Designing a minibinder against a head decoration protein

The target is a head decoration protein from an Acidobacteriota bacterium, or possibly one domain of it.

Target sequence: MKLRAQREGLAIPATIVTANLPKDTLVSITADRTVDKAGVNAHAVGRVAVPSRTASGIGTIETRYKELVEIKGSGVLAAGAMVKLAAVDGTTGENVVVAWVSGTDGAERLYGVVWKGGASGATLEVLAF

The binder is a minibinder of 87 residues, and it starts as follows: GYELIKVEFFIDPGGKSVRVIPEGEEPIDLRTIKMVYDKKNDFYEFTLKDKKGDNRILQVAEIELDGRRRLLMALVMKDDDVIQSVN

The site is a surface of strands and their neighboring loops. The target's strands present P13, V50, I58 and T60, while its loops supply the stretch from Q6 to G9, along with K23, P51 and R53. Every structure and binding effect described here is computed, and none has been measured. Mutations always refer to the binder, and each mutant is built on and compared with the best design so far, the incumbent.

1. In D80N, the outgoing aspartate lies on a binder strand against the target's I58. Is this mutation expected to increase affinity? Yes, an increase is expected. Asparagine keeps the same contact, so the likely benefit is the removal of a negative charge from beside a hydrocarbon side chain, with little change of shape. D80N is carried forward.

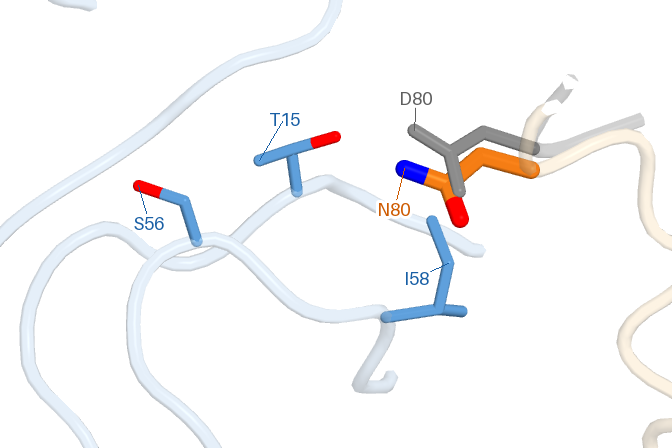
D80N is shown near the target's T15, S56 and I58, with the old side chain gray, the new one orange and target residues blue. Each close-up shows one of several predicted models, with close polar atoms joined by dashes; the text follows the consensus of the predictions, so the two can differ.

2. K40E/E45I alters a loop lysine that grazes the target's P22 and a strand glutamate that forms a salt bridge with its R53. Should this be considered a gain-of-binding mutant? No, it is predicted to lose binding. I45 still leans on R53 but cannot pair with its charge, and E40 finds no steady partner. The binder's D66 also comes close to the like-charged E8 of the target. The missing salt bridge is the most direct explanation, though neither mutation is tested alone.

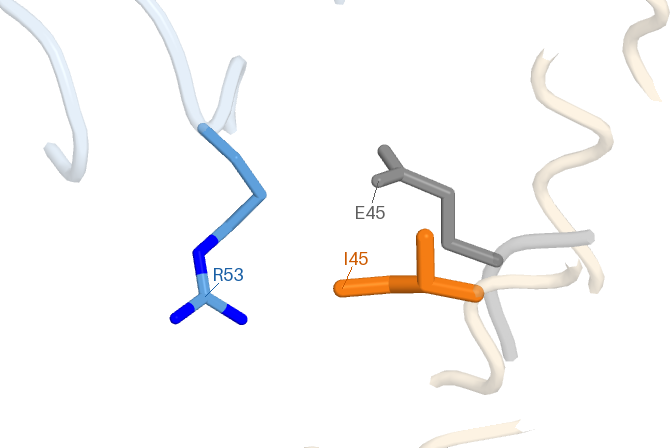
E45I is shown beside the target's R53.

3. N80Y/Q84M replaces the asparagine against the target's I58 and a glutamine on the same strand that hydrogen-bonds to its T60. Does this hurt binding? Yes, predicted binding suffers badly, and no reliable arrangement of the complex emerges. Methionine cannot reproduce the glutamine's hydrogen bond, and a rigid tyrosine ring may fit poorly at 80, but we cannot apportion the blame.

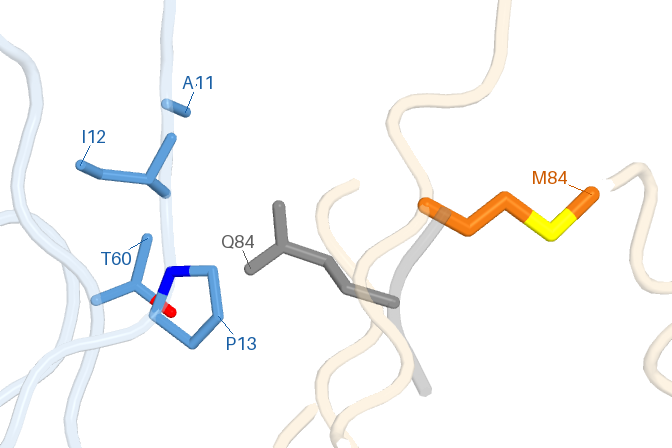
Q84M, laid onto the incumbent's pose, is shown with the target's A11, I12, P13 and T60.

4. L72M/A74M changes two positions on one binder strand, where L72 rests on the target's T60 and A74 makes no lasting contact. Does the mutant lose or gain affinity? It gains predicted affinity. M72 now meets the target's V50, and M74 reaches P13, I58 and G59. The binder's Q59 shifts its hydrogen bond from the backbone of the target's I58 to that of P51. Long, flexible, nonpolar side chains probably fill space over this hydrophobic patch that the shorter ones left empty. Both mutations stay.

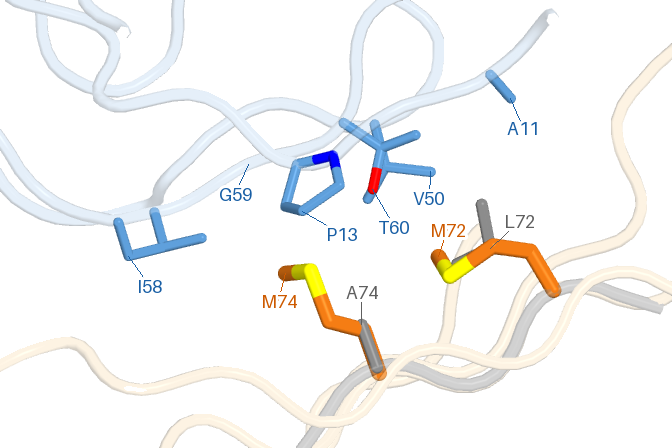
L72M and A74M are shown with the target's P13, V50, I58, G59 and T60.

5. In N41M/R70Y, the loop asparagine touches the target's K23 and P51 and hydrogen-bonds to the K23 backbone, while R70 has no regular partner. Does this make a better or a worse binder? A much worse one, by prediction. M41 lies against the target's N20, P22 and P51 without the hydrogen bond, Y70 remains unengaged, and the salt bridge from the binder's E45 to the target's R53 disappears. Nonpolar contact seems a poor exchange for these polar links, although R70Y may contribute too.

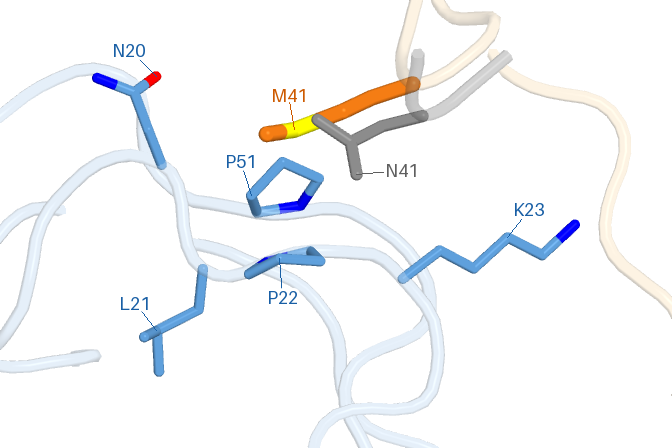
N41M is shown with the target's N20, P22, K23 and P51.

6. V36I/I57L/D66L starts from a valine that only brushes the target's R53, and from an isoleucine and a loop aspartate that have no steady contacts in the incumbent. Does it tend to improve or spoil binding? It tends to improve predicted binding. I36 settles against R53, L66 lies along the target's R7, E8 and G9, and L57 stays out of contact. The backbone of the binder's Y2 also gains a hydrogen bond to the target's E70. Extra packing and the removal of an acid from near E8 are both plausible causes. All three mutations enter the incumbent.

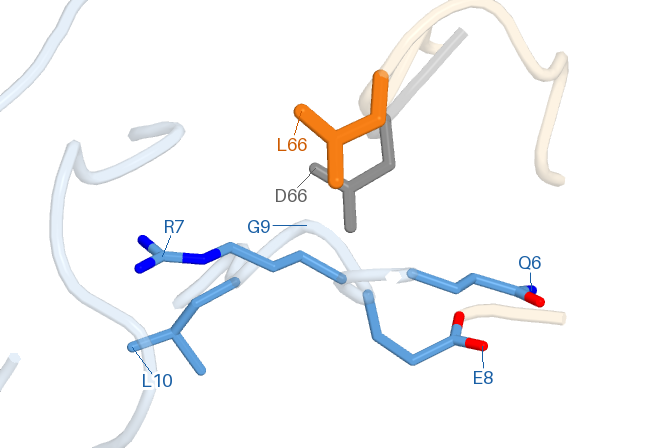
D66L is shown along the target's loop, including R7, E8 and G9.

7. N41Q/I63P/V82R affects the asparagine bonded to the target's K23 backbone, an isoleucine loosely near its A11, A49 and V50, and a valine resting on its P13 and I58. Is affinity expected to rise? No, a large decrease is expected, and the binder cannot be placed with confidence. Each change has a possible cost: glutamine may overshoot the hydrogen bond, proline disrupts strands, and arginine puts a charge on a hydrophobic patch.

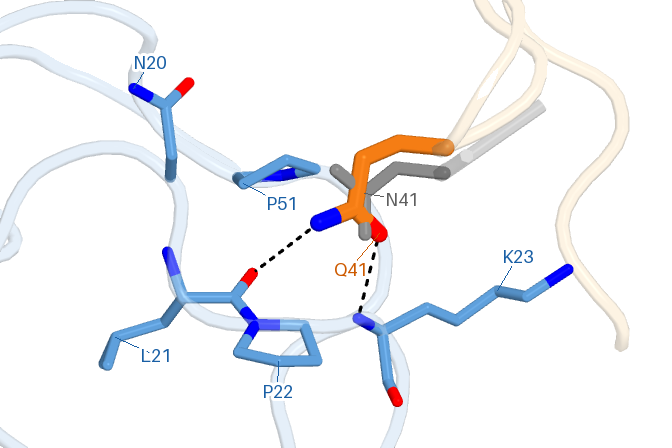
N41Q is shown with the target's N20, P22, K23 and P51.

8. M73E/D81Q changes two strand residues, neither in steady contact with the target. Should we count it as a gain of binding? No, predicted binding is about the same. The new residues make no lasting contacts either. Side chains alternate between the faces of a strand, so these probably point away from the surface that the binder's M72, M74, N80 and V82 present. The incumbent stays.

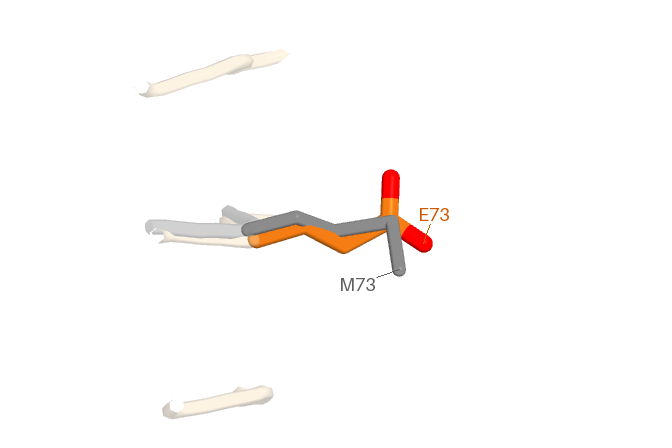
M73E is shown, with no target residue close enough to draw.

9. Now take M73E alone, replacing that same unengaged methionine. Does it hurt binding? No, it is predicted to be essentially neutral. E73 again finds no partner on the target. This also suggests that D81Q was neutral in the previous mutant, rather than cancelling some effect. The mutation is not kept.

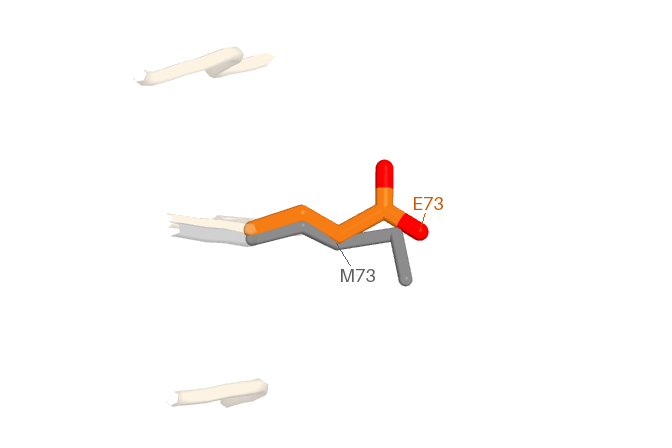
The single mutation M73E is shown, without any target residue in drawing range.

10. V76A shortens a strand valine that sits against the target's I58. Is affinity lost or gained? The prediction is a loss. Alanine no longer holds the contact, and its neighbors in the binder loosen too: M74 leaves the target's P13 and G59, and N80 leaves I58. Because this is a single mutation, the cost belongs to position 76. The valine appears to support a whole cluster of contacts beyond its own.

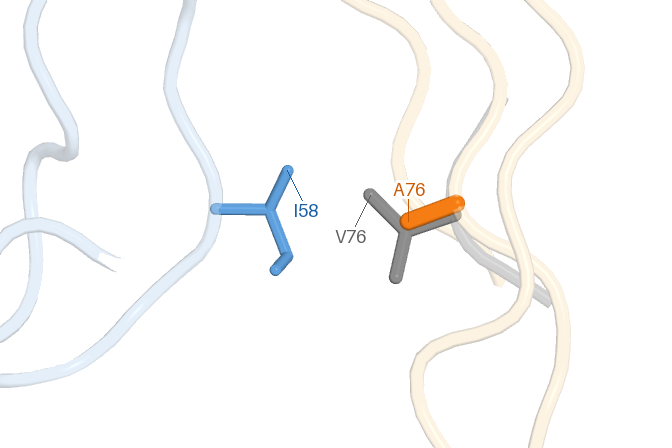
V76A is shown next to the target's I58.

11. A61W/N80L replaces a strand alanine at the edge of contact with the target's V50 and the asparagine beside its I58. Is the result a better or a worse binder? It is predicted to be far worse, with no trustworthy binding geometry. There may be no room for tryptophan where alanine already skims the target. Leucine would seem a natural neighbor for I58, but this pairing cannot tell us how it would fare alone.

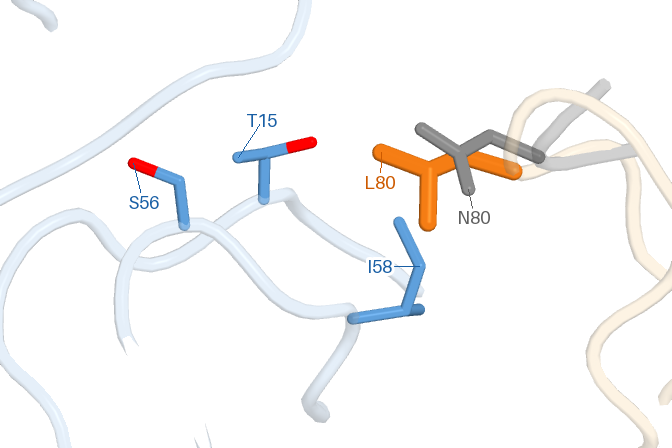
N80L, overlaid on the incumbent's pose, is shown with the target's T15, S56 and I58.

12. M74N/Q84I exchanges the methionine covering the target's P13, I58 and G59 and the glutamine bonded to its T60. Does this improve or spoil binding? It spoils predicted binding severely, leaving the docking uncertain. A short polar residue now stands where a long nonpolar one served, and a nonpolar residue replaces a hydrogen-bonding partner. Either mismatch could be responsible. Both mutants lacking Q84 have fared badly, though each carries a second change.

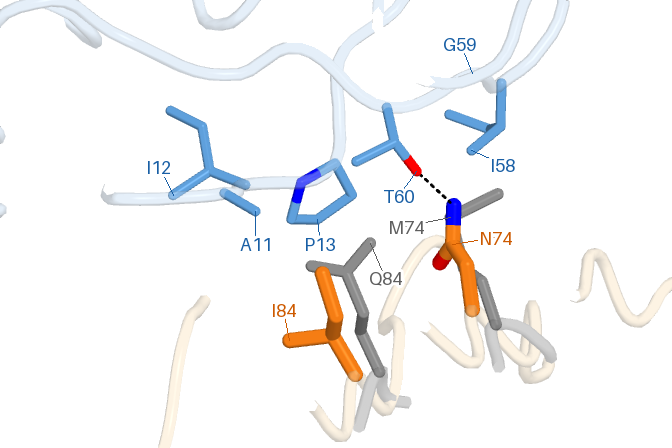
M74N and Q84I are shown with the target's P13, I58, G59 and T60.

13. F9W/K40E/R56W involves two strand residues and a loop lysine, none of which holds a contact with the target in the incumbent. Is an increase in affinity expected? No, little change is expected. The replacements stay out of contact, and the backbone hydrogen bond from the binder's Y2 to the target's E70 lapses without evident cost. Tolerance of K40E here points toward E45I as the trouble in the second mutant, although the backgrounds differ. None of these mutations is kept.

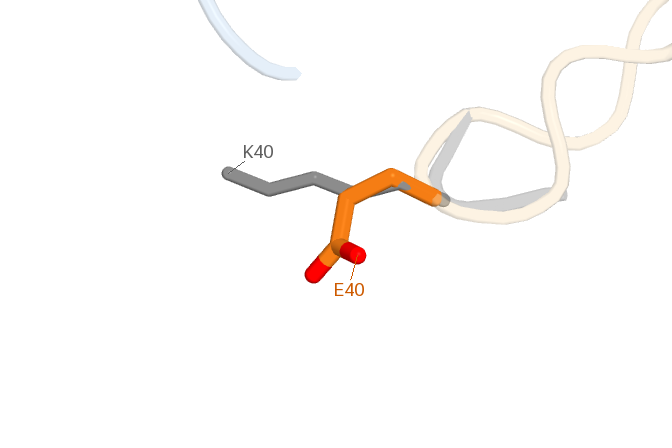
K40E is shown, with no target residue near enough to appear.

14. In F43M/R68F, the strand phenylalanine spans the target's V50, P51 and R53, while the arginine just skims its Q6. Should this be considered a gain-of-binding mutant? No, it loses a great deal of predicted binding, and no dependable complex is obtained. A flat aromatic ring can cover valine, proline and the stem of an arginine together, which methionine may be unable to do. F43M is the likelier cause, but R68F is not ruled out.

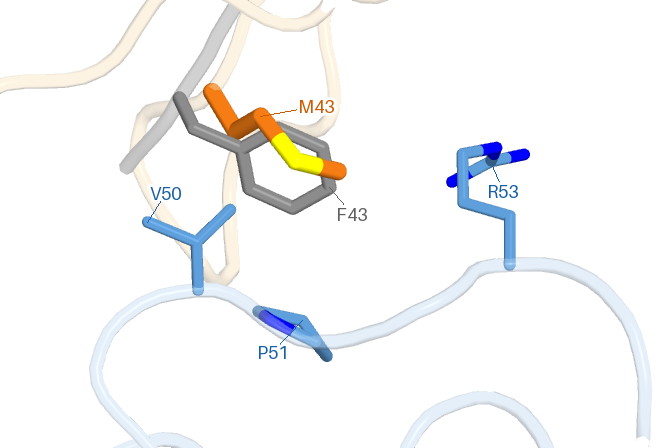
F43M is shown with the target's V50, P51 and R53.

15. L66A/N80R changes the leucine along the target's R7, E8 and G9 and the asparagine against its I58. Does it hurt binding? No, it is predicted to help. R80 keeps the I58 contact and adds hydrogen bonds to the target's T15 and the backbone of S56. A66 still touches R7 and E8, and the binder's L65 now reaches the target's L10. Arginine plausibly suits this spot because its stem can lie on I58 while its tip reaches polar groups beyond, though the smaller residue at 66 may share the credit. Both mutations are carried forward.

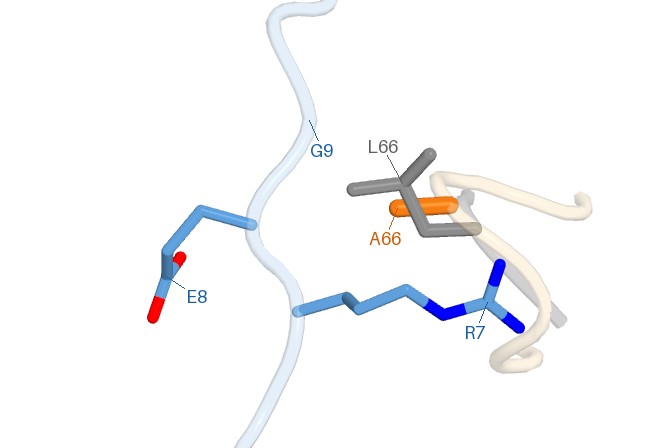
L66A is shown with the target's R7, E8 and G9.

16. I63N replaces a strand isoleucine that now rests on the target's A49. Does the mutant lose or gain affinity? It loses affinity in the prediction. N63 gives up A49 and only grazes the target's K23. The binder's L65 slips from the target's G9 and L10 toward Q6, and the binder's G1 loses a backbone hydrogen bond to the target's E125. New contacts from the binder's N41 to the target's K23, and from its R70 to E8, evidently fail to compensate. A nonpolar side chain at 63 seems to keep this region seated.

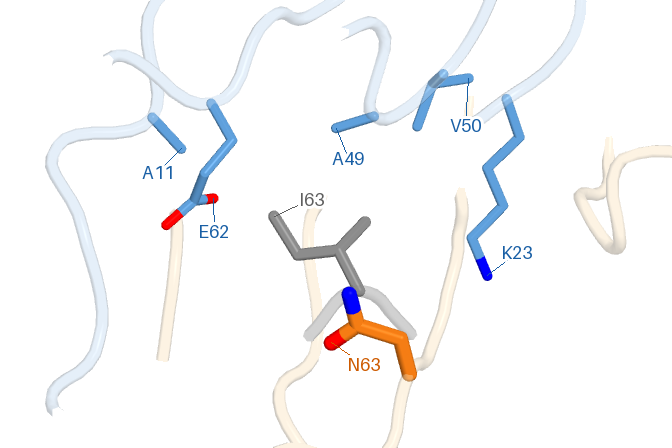
I63N is shown with the target's A11, K23, A49, V50 and E62.

17. Q59F/E64I/V86I alters a glutamine bonded to the target's P51 backbone, a glutamate whose own backbone bonds to its R47, and a valine in faint contact with its A11. Does it give a better or a worse binder? A far worse one is predicted, and its position on the target is unresolved. Phenylalanine cannot make the glutamine's hydrogen bond and may crowd the interface. The bond at 64 needs no particular side chain and V86I is conservative, so suspicion falls on Q59F, without proof.

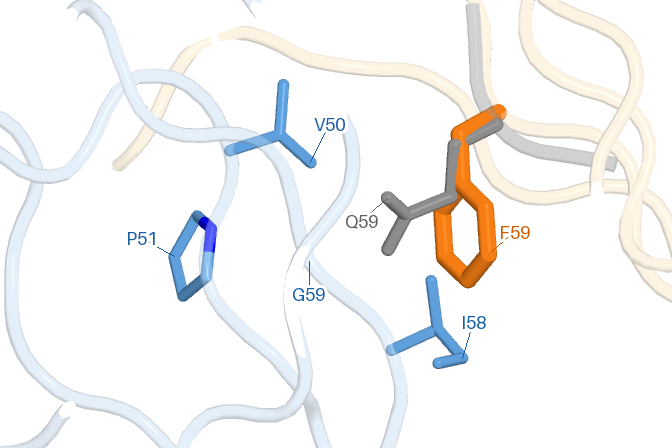
Q59F is shown with the target's V50, P51, I58 and G59.

18. Q59K/A66D/R80D replaces that same glutamine, the alanine beside the target's R7 and E8, and the arginine linking its T15, S56 and I58. Does it tend to improve or spoil binding? It spoils predicted binding by a wide margin. K59 keeps the bond to the target's P51 backbone, adds one to the I58 backbone and touches V50. However, D66 retains only a faint contact with the target's G9, and D80 loses both hydrogen bonds and scarcely reaches I58. The binder's I63 and L65 also let go of the target's A49 and L10, respectively. A salt bridge from the binder's D38 to the target's R53 and a bond from its Q84 to the A11 backbone do not rescue it. The two aspartates are the likely liabilities, though a charge at 59 may also cost something.

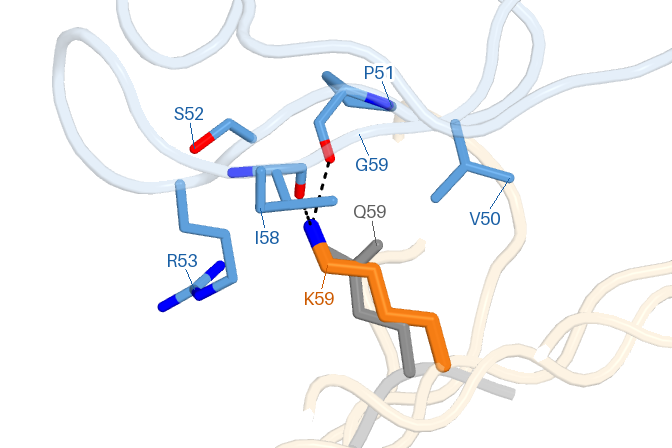
Q59K is shown with the target's V50, P51, R53 and I58.

The best design overall is the fifteenth mutant, which differs from the start by V36I/I57L/D66A/L72M/A74M/D80R. It is predicted to bind far better than the starting design, with a confidently modelled interface.

Final sequence: GYELIKVEFFIDPGGKSVRVIPEGEEPIDLRTIKMIYDKKNDFYEFTLKDKKGDNRLLQVAEIELAGRRRLMMMLVMKDRDVIQSVN

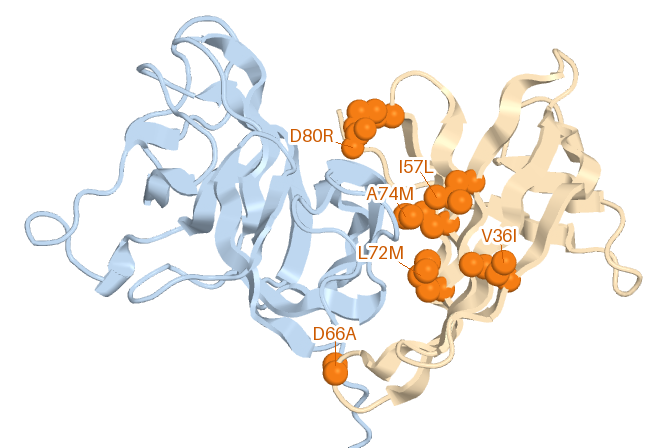
The whole final complex is shown with the target pale blue, the binder pale orange and the side chains that differ from the start as orange spheres.

What does this target want from a binder? The predictions favor close nonpolar cover of its P13, V50 and I58, supplied by the binder's M72, M74, V76 and V82, with I63 against the target's A49 and L65 along its G9 to A11. Single mutations make the case clearest at 76, which should not shrink to alanine, and at 63, which should not become asparagine. Around the target's P51 and R53, the favored binder has an aromatic ring at 43, an acid at 45 and an isoleucine at 36.

The predictions also favor keeping the binder's hydrogen-bonding side chains: N41 to the target's K23 backbone, Q59 to its P51 backbone, Q84 to its T60, and R80 to its T15 and S56. Position 66, next to the target's E8, does well uncharged. They argue against aspartate at 66 or 80, against trading polar links for hydrophobic bulk and, more tentatively, against a large residue at 61 or proline within a contacting strand. Changes at binder positions 9, 40, 56, 73 and 81, which make no steady contact, seem to offer little either way.